The target is a blue (type 1) copper domain-containing protein from Alphaproteobacteria.

Target sequence: MFLDRRTVTAMLVGLGFSGRAAWAQGKTVDVSMAQSPKMRFVPETVTVKAGDTVKWTNPHNISHTVTFDPSKAATAANAALPAGVEPFDSGAVEEEGTFSHTFTVKGTYKYVCAYHEAMGMVGTVIVT

Starting nanobody, numbered sequentially along the chain: QVQLQESGGGLVQAGGSLTLSCAVSGLTFDFAMFGWFRQAPGKEREFVAAIRAFDGSTYYTDSVKGRFTISRDNAKNTVFLQMNSLKPEDTAVYYCAASRSNSSRYAARPERYNYWGQGTQVTVSS

Predicted starting complex, target first:
């Protein structure tokens, strides 16, 4: 046996048990970009835990965005972010395209489709 | 009624420039994709350029990159094609086209466009 009582605990700690605690993968929650009965995010509101990922999918031939940026929204409150969160934006999510984002900071995130905000295409991610 | 009307065609010498305009009415300009296509005698209609009106994103066929610029003015409901360094092979009837399907994924495909202008002749002499 090559194990020594002085080094065994250090080897186990050195094997990154704390690093492997990050194996607790977050869940992925799906949001669809719908056209009927109107252009909207489905579901409009999702609740996730910190570490979860939201995946937006565009199955249709109208381009959309997922815009978490008050400066790019016609009404800044429609894209309001928790304090300390930097704005982000998918850009154009084309036909058959997707956008994913992993949420790490707790709070309420509002977002818009920058193209269709005036038509009510807005959404909410609540991170708990 | 959606209407597209091209103007600005004509005869020009090789190396010259032309600006085509497309006046658009009868659809929500900001939500559309606009394209320029051309058809030379005996050839199929081919894609030249497209623009998404909302964000101004542009797409070009390779043979016109660096020479042609598509643009739009949302306030005037007008699409433009600036054609520089014209060559005899640019000779064609140029068509403005519009689609309510503003995804760029298939913007080079003429069947994605629901509305077409009458065309304007561009002739480039050597």
């Amino acid at each position: 046996m090559f194990l020594d009582r002085r080094t065994v605990t250090a080897m186990l700690v050195g094997l990154g048990f704390s690093g492997r605690a990050a194996w607790a993968q977050g869940k992925t929650v799906d949001v669809s970009m719908a056209q009927s009965p109107k252009m909207r995010f489905v579901p409009e509101t999702v609740t996730v835990k910190a570490g979860d990922t939201v995946k937006w999918t565009n199955p249709h031939n109208i381009s959309h965005t997922v815009t978490f940026d008050p400066s790019k929204a016609a009404t800044a409150a429609n894209a309001a972010l928790p304090a300390g969160v930097e704005p982000f934006d998918s850009g154009a999510v084309e036909e058959e395209g997707t956008f994913s984002h992993t949420f790490t900071v707790k709070g309420t995130y509002k977002y818009v489709c920058a193209y269709h905000e005036a038509m009510g295409m807005v959404g909410t991610v609540i991170v708990t | 009624q959606v209407q597209l009307q091209e103007s600005g065609g004509g005869l020009v010498q090789a190396g010259g420039s032309l600006t085509l305009s497309c006046a658009v009415s009868g659809l929500t300009f900001d939500f559309a994709m606009f394209g320029w296509f051309r058809q030379a005698p005996g050839k199929e209609r081919e894609f030249v350029a497209a623009i998404r009106a909302f964000d101004g994103s542009t797409y070009y066929t390779d043979s016109v990159k660096g020479r042609f610029t598509i643009s739009r003015d949302n306030a005037k409901n007008t699409v433009f094609l600036q054609m520089n360094s014209l060559k005899p092979e640019d000779t064609a009837v140029y068509y403005c086209a519009a689609s309510r399907s503003n995804s760029s994924r298939y913007a080079a495909r003429p069947e994605r466009y629901n509305y077409w202008g009458q065309g304007t002749q561009v002739t480039v002499s050597s």

Every structure and binding outcome here is a prediction from a modeled interface, and nothing is measured.

## Trial 1: CDR1 and CDR3

The thing to know about F31I/S99T/N102D is that it weakens the predicted interaction. Neither the starting design, our first baseline, nor this variant has a reliable pose, so contacts cannot explain the difference.

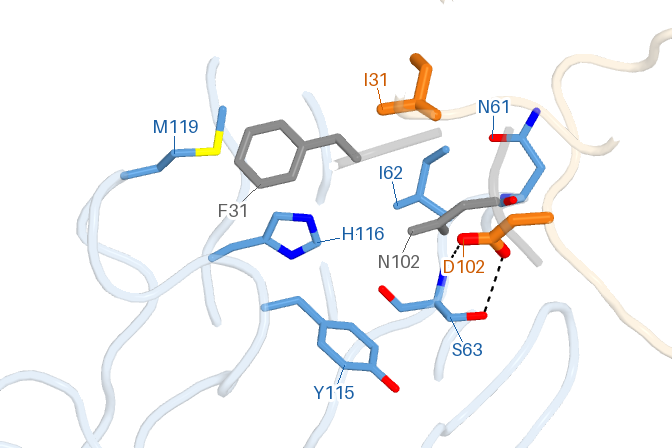
N102D and F31I near target Asn61, Ile62, Ser63 and Met119, with old side chains gray, new ones orange and target residues blue. Dashes in these pictures mark polar contacts in a single prediction; a bond that most other predictions lack is treated as absent in the text.

## Trial 2: Positions 103 to 105

Versus the baseline, S103K/S104Y/R105H is predicted to bind worse. Two small CDR3 serines become bulky and an arginine becomes histidine, but the binder's placement remains uncertain.

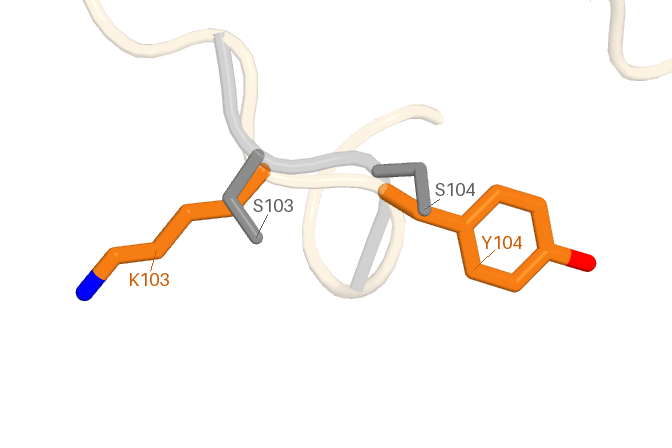
S103K and S104Y, with the old binder overlaid on the new pose and no target residue close enough to draw.

## Trial 3: CDR2 and CDR3

The R52L/F54V/N102S variant's modeled grip is looser than before. It gives up a charge and an aromatic ring in CDR2 and shortens position 102, again without a trustworthy pose to interpret.

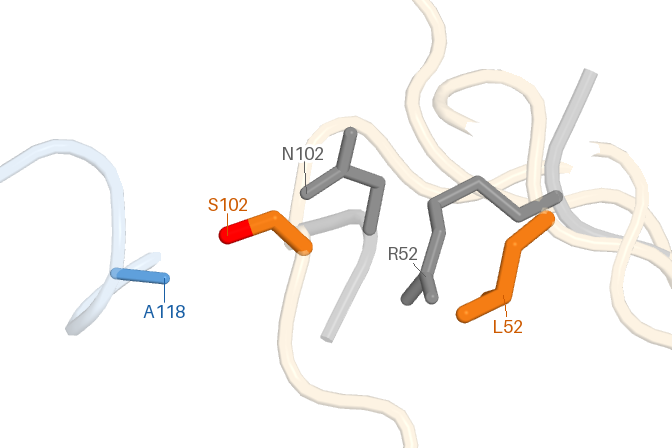
N102S and R52L, with target Ala118 and the old binder overlaid on the new pose.

## Trial 4: Along CDR3

The prediction is that S101L/S103N/R112Y weakens binding. Two serines grow and an arginine turns aromatic, yet no clear docking arrangement emerges. The starting design remains the baseline.

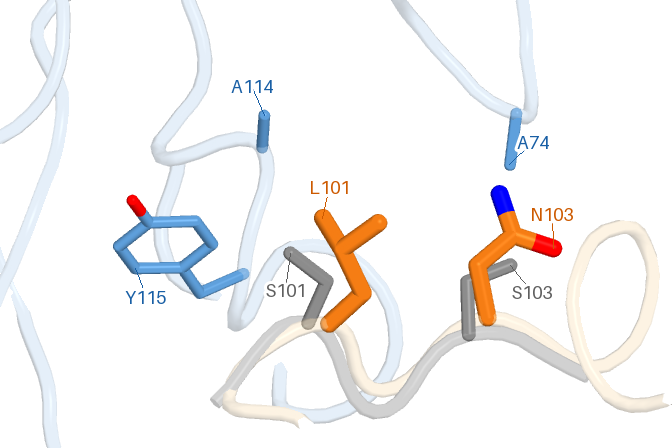
S103N and S101L, with target Ala74, Ala114 and Tyr115 and the old binder overlaid on the new pose.

## Trial 5: Positions 100 and 101

The binder is altered by R100K/S101G. Its predicted grip is thereby greatly tightened, and both edits enter the baseline.

A credible pose now appears. The new CDR3 residues make only light contact: Lys100 with target Ile62, and Gly101 with Asn61 and Ile62. Their neighbors do more. Binder Asn102 hydrogen-bonds to the backbone of target Asn61 and Ser63, Ser103 bonds to Asn61, Glu94 and Glu95, and Arg105 forms a salt bridge with Glu96. The edits may let the loop settle, though their effects cannot be separated.

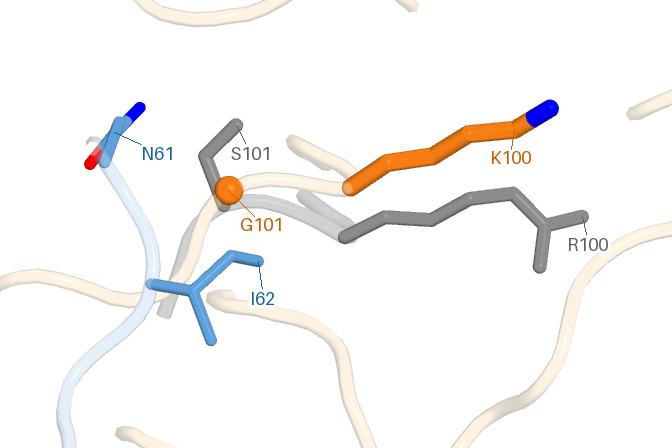
S101G and R100K beside target Asn61 and Ile62.

## Trial 6: Positions 59, 103 and 105

The thing to know about Y59F/S103A/R105E is that it greatly weakens the predicted interaction. The pose is no longer reliable.

In CDR2, Tyr59 only grazes target Glu94, so the CDR3 edits are likelier causes. Ala103 lacks the hydroxyl that serine offers the target's glutamates. Glu105 replaces the salt-bridge partner of target Glu96 with a like charge, which should be repelled.

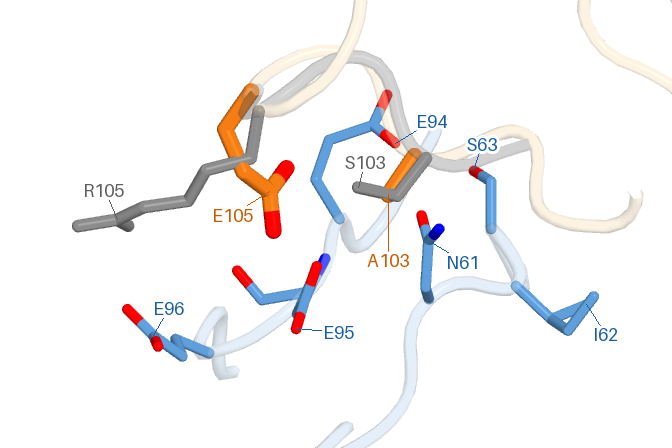
S103A and R105E overlaid on the earlier pose, with target Asn61, Glu94, Glu95 and Glu96.

## Trial 7: Positions 31, 59 and 99

Versus the baseline, F31W/Y59L/S99T is expected to bind worse. In CDR1, Trp31 rests against target Met119 as phenylalanine does, and Thr99 brushes Asn61 as serine does. Leu59 loses a faint contact with target Glu94, while binder Asn102 gains one with Ile62. These small shifts do not clearly explain the decline.

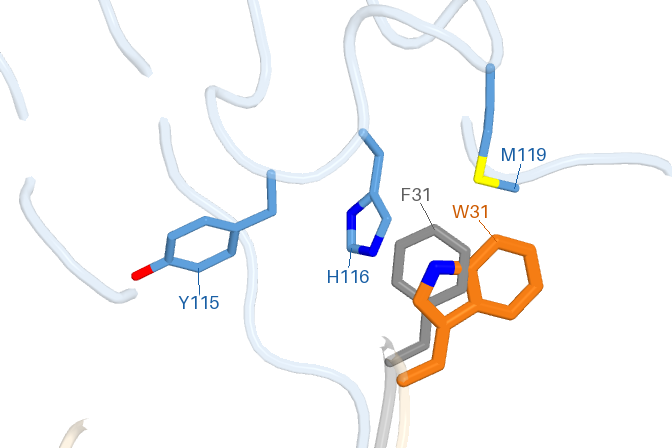
F31W near target Tyr115, His116 and Met119.

## Trial 8: Positions 54, 102 and 105

The F54I/N102D/R105K variant's predicted grip is tighter than before, and it becomes the baseline.

Ile54 preserves phenylalanine's packing against target Tyr115. Asp102 keeps asparagine's backbone links, adds a hydrogen bond to the target's Ser63 side chain, and nestles against Ile62 and Ser63. A carboxylate is a good acceptor for a serine hydroxyl, which may explain the gain. Binder Phe31 also reaches target Met39 and Ile62.

There are costs. Lys105 merely skims target Glu94, giving up arginine's contacts with Glu95 and Glu96. Binder Arg52 loses its packing with Ser63, and Ser103 its contacts with Asn61. No single edit can take the credit.

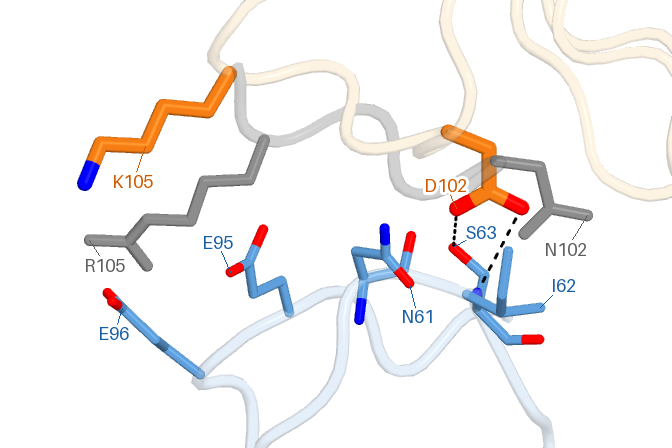
N102D and R105K with target Asn61, Ile62, Ser63, Glu95 and Glu96.

## Trial 9: Positions 31 and 54

The expectation is that F31W/I54V leaves binding about unchanged. Trp31 covers the same target residues as phenylalanine, namely Met39, Ile62 and Met119, and Val54 still meets Tyr115. Both hydrophobic contacts seem to tolerate some change in size. The baseline keeps Phe31 and Ile54.

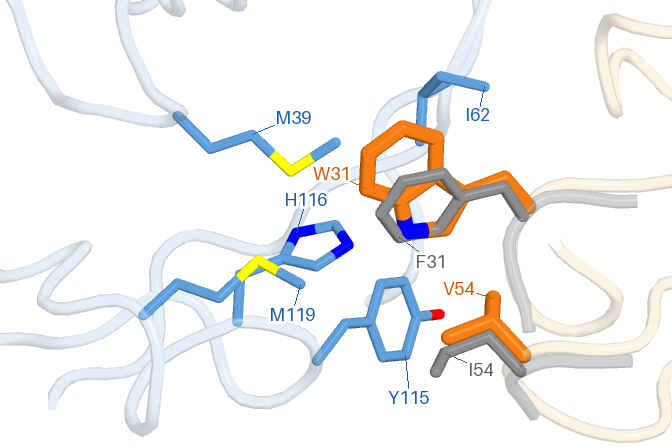
F31W and I54V with target Met39, Ile62, Tyr115 and Met119.

## Trial 10: Positions 101 and 102

The binder is altered by G101S/D102E. Its modeled grip is thereby greatly loosened, and no dependable pose remains.

Gly101 has little contact to lose, whereas Asp102 fits closely against target Asn61, Ile62 and Ser63. Glutamate keeps the charge but is one carbon longer, perhaps too long for that fit. The serine could also contribute.

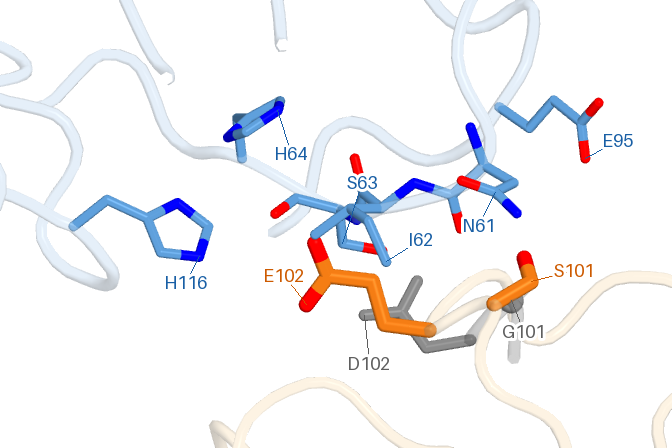
D102E and G101S overlaid on the earlier pose, with target Asn61, Ile62, Ser63 and Glu95.

## Trial 11: Positions 32, 101 and 110

The thing to know about A32Y/G101S/P110E is that it strengthens the predicted interaction. All three edits are carried forward.

Where glycine grazes target Asn61, Ser101 hydrogen-bonds to Glu95, and binder Lys100 gains a backbone hydrogen bond to Asn61. Positions 32 in CDR1 and 110 in CDR3 make no lasting target contact before or after, so any effect is presumably indirect. Since serine is accommodated here, Glu102 looks the likelier problem in trial 10.

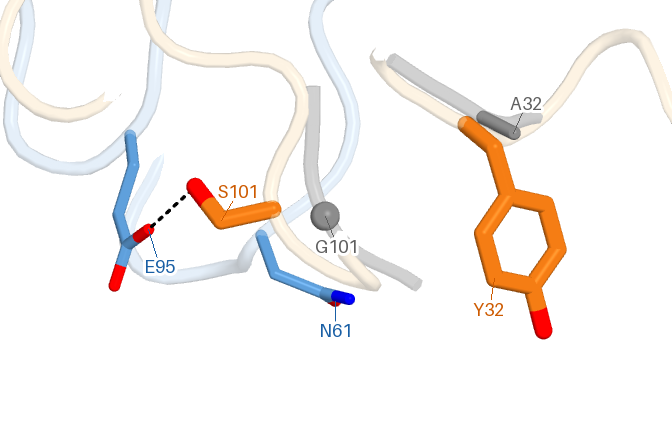
G101S and A32Y with target Asn61 and Glu95.

## Trial 12: Back to 101 and 102

Versus the baseline, S101Y/D102G is predicted to bind far worse. The model no longer places the binder with confidence. Tyrosine may be too bulky to reproduce serine's bond to target Glu95, and glycine has no side chain to engage Ser63. Either could unseat the loop.

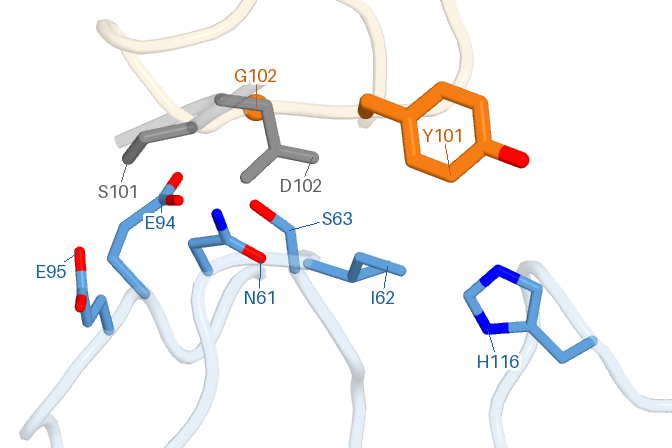
D102G and S101Y with target Asn61, Ile62, Ser63 and Glu95.

## Trial 13: Positions 101, 104 and 106

The S101T/S104G/Y106I variant's computed grip is much looser than before.

Thr101 retains a hydroxyl but loses the bond to target Glu95, only brushing it and Asn61. Gly104 keeps serine's backbone bond to target Glu94 but lacks its side-chain bond. Ile106 drops tyrosine's light touch on Glu95. Binder Lys105, which bridges to target Glu96 in the current baseline, loses that link too. The decline plausibly reflects this combined loss along the acidic stretch.

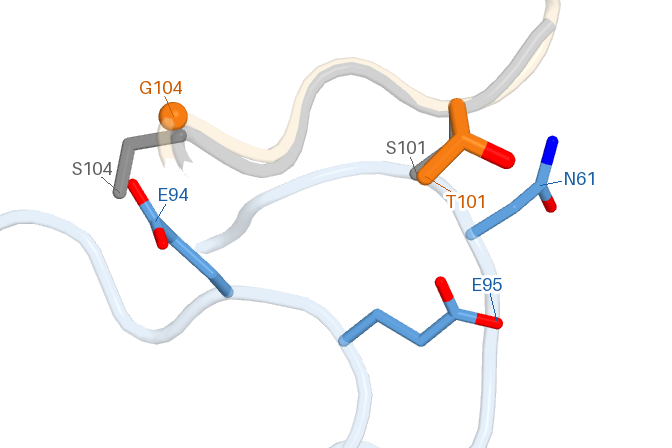
S104G and S101T with target Asn61, Glu94 and Glu95.

## Trial 14: CDR1 and CDR2

The prediction is that F31M/R52H/I54Y greatly weakens binding. The pose becomes uncertain.

Met31 removes the ring lying against target Met39, Ile62 and Met119. Histidine, shorter and mostly neutral, is a poor substitute for Arg52 in its salt bridge with target Glu94. Tyr54 brings a larger, more polar group to the Tyr115 contact, although phenylalanine fits there earlier. The blame cannot be divided.

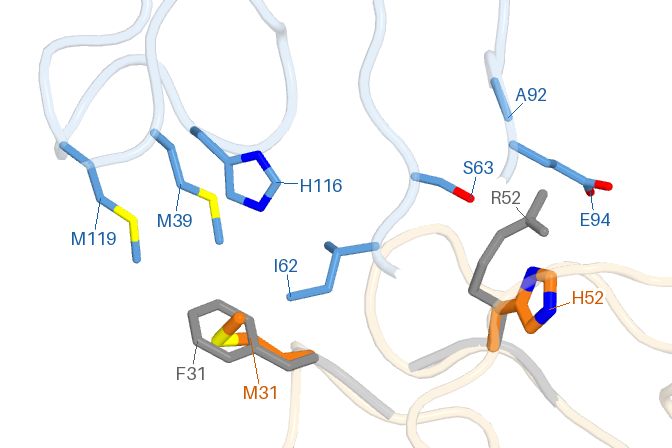
F31M and R52H overlaid on the earlier pose, with target Met39, Ile62, Glu94 and Met119.

## Trial 15: Positions 54, 104 and 105

The binder is altered by I54F/S104A/K105R. Its predicted grip is thereby greatly loosened, leaving no convincing pose.

In the baseline, Ile54 meets target Tyr115, while Lys105 bonds to the Glu95 backbone and pairs with Glu96. Phe54 and Arg105 both contact the target in trial 5's design, so suspicion falls on Ala104. Like glycine in trial 13, it lacks the hydroxyl that bonds to target Glu94. Neither trial isolates that loss.

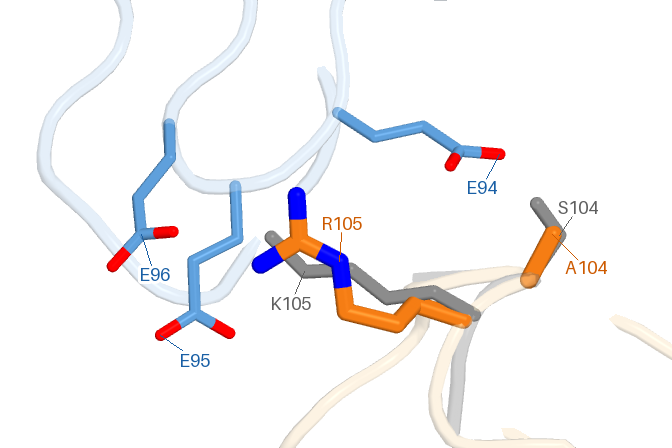
K105R and S104A overlaid on the earlier pose, with target Glu94, Glu95 and Glu96.

## The resulting design and the target's preferences

The best design comes from trial 11, with a confident modeled interface and far better predicted binding than the start. Its net edits are A32Y/F54I/R100K/N102D/R105K/P110E, since position 101 returns to serine.

Final sequence: QVQLQESGGGLVQAGGSLTLSCAVSGLTFDFYMFGWFRQAPGKEREFVAAIRAIDGSTYYTDSVKGRFTISRDNAKNTVFLQMNSLKPEDTAVYYCAASKSDSSKYAAREERYNYWGQGTQVTVSS

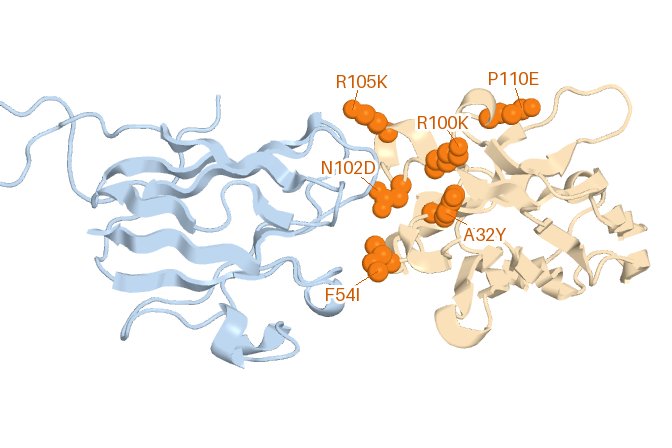
The final complex, with the target pale blue, the binder pale orange and side chains that differ from the start as orange spheres.

The predictions favor a polar CDR3 spanning two target loops. Against target Asn61 to Ser63, binder Lys100 contributes a backbone bond, and Asp102 supplies backbone bonds and a short acceptor side chain. Against the acidic Glu94 to Glu96 stretch, the models favor small hydroxyl donors at binder positions 101, 103 and 104, flanked by the positive charges of Arg52 and Lys105.

Hydrophobic contacts complete the modeled interface: an aromatic residue at binder position 31 for target Met39, Ile62 and Met119, and isoleucine or valine at 54 for Tyr115, which binder Asp55 also hydrogen-bonds.

With the caution that these edits are all tested in combination, the predictions argue against bulk at 101, lengthening or removing the side chain at 102, stripping the hydroxyl from 103 or 104, and giving up the positive charge at 52 or 105.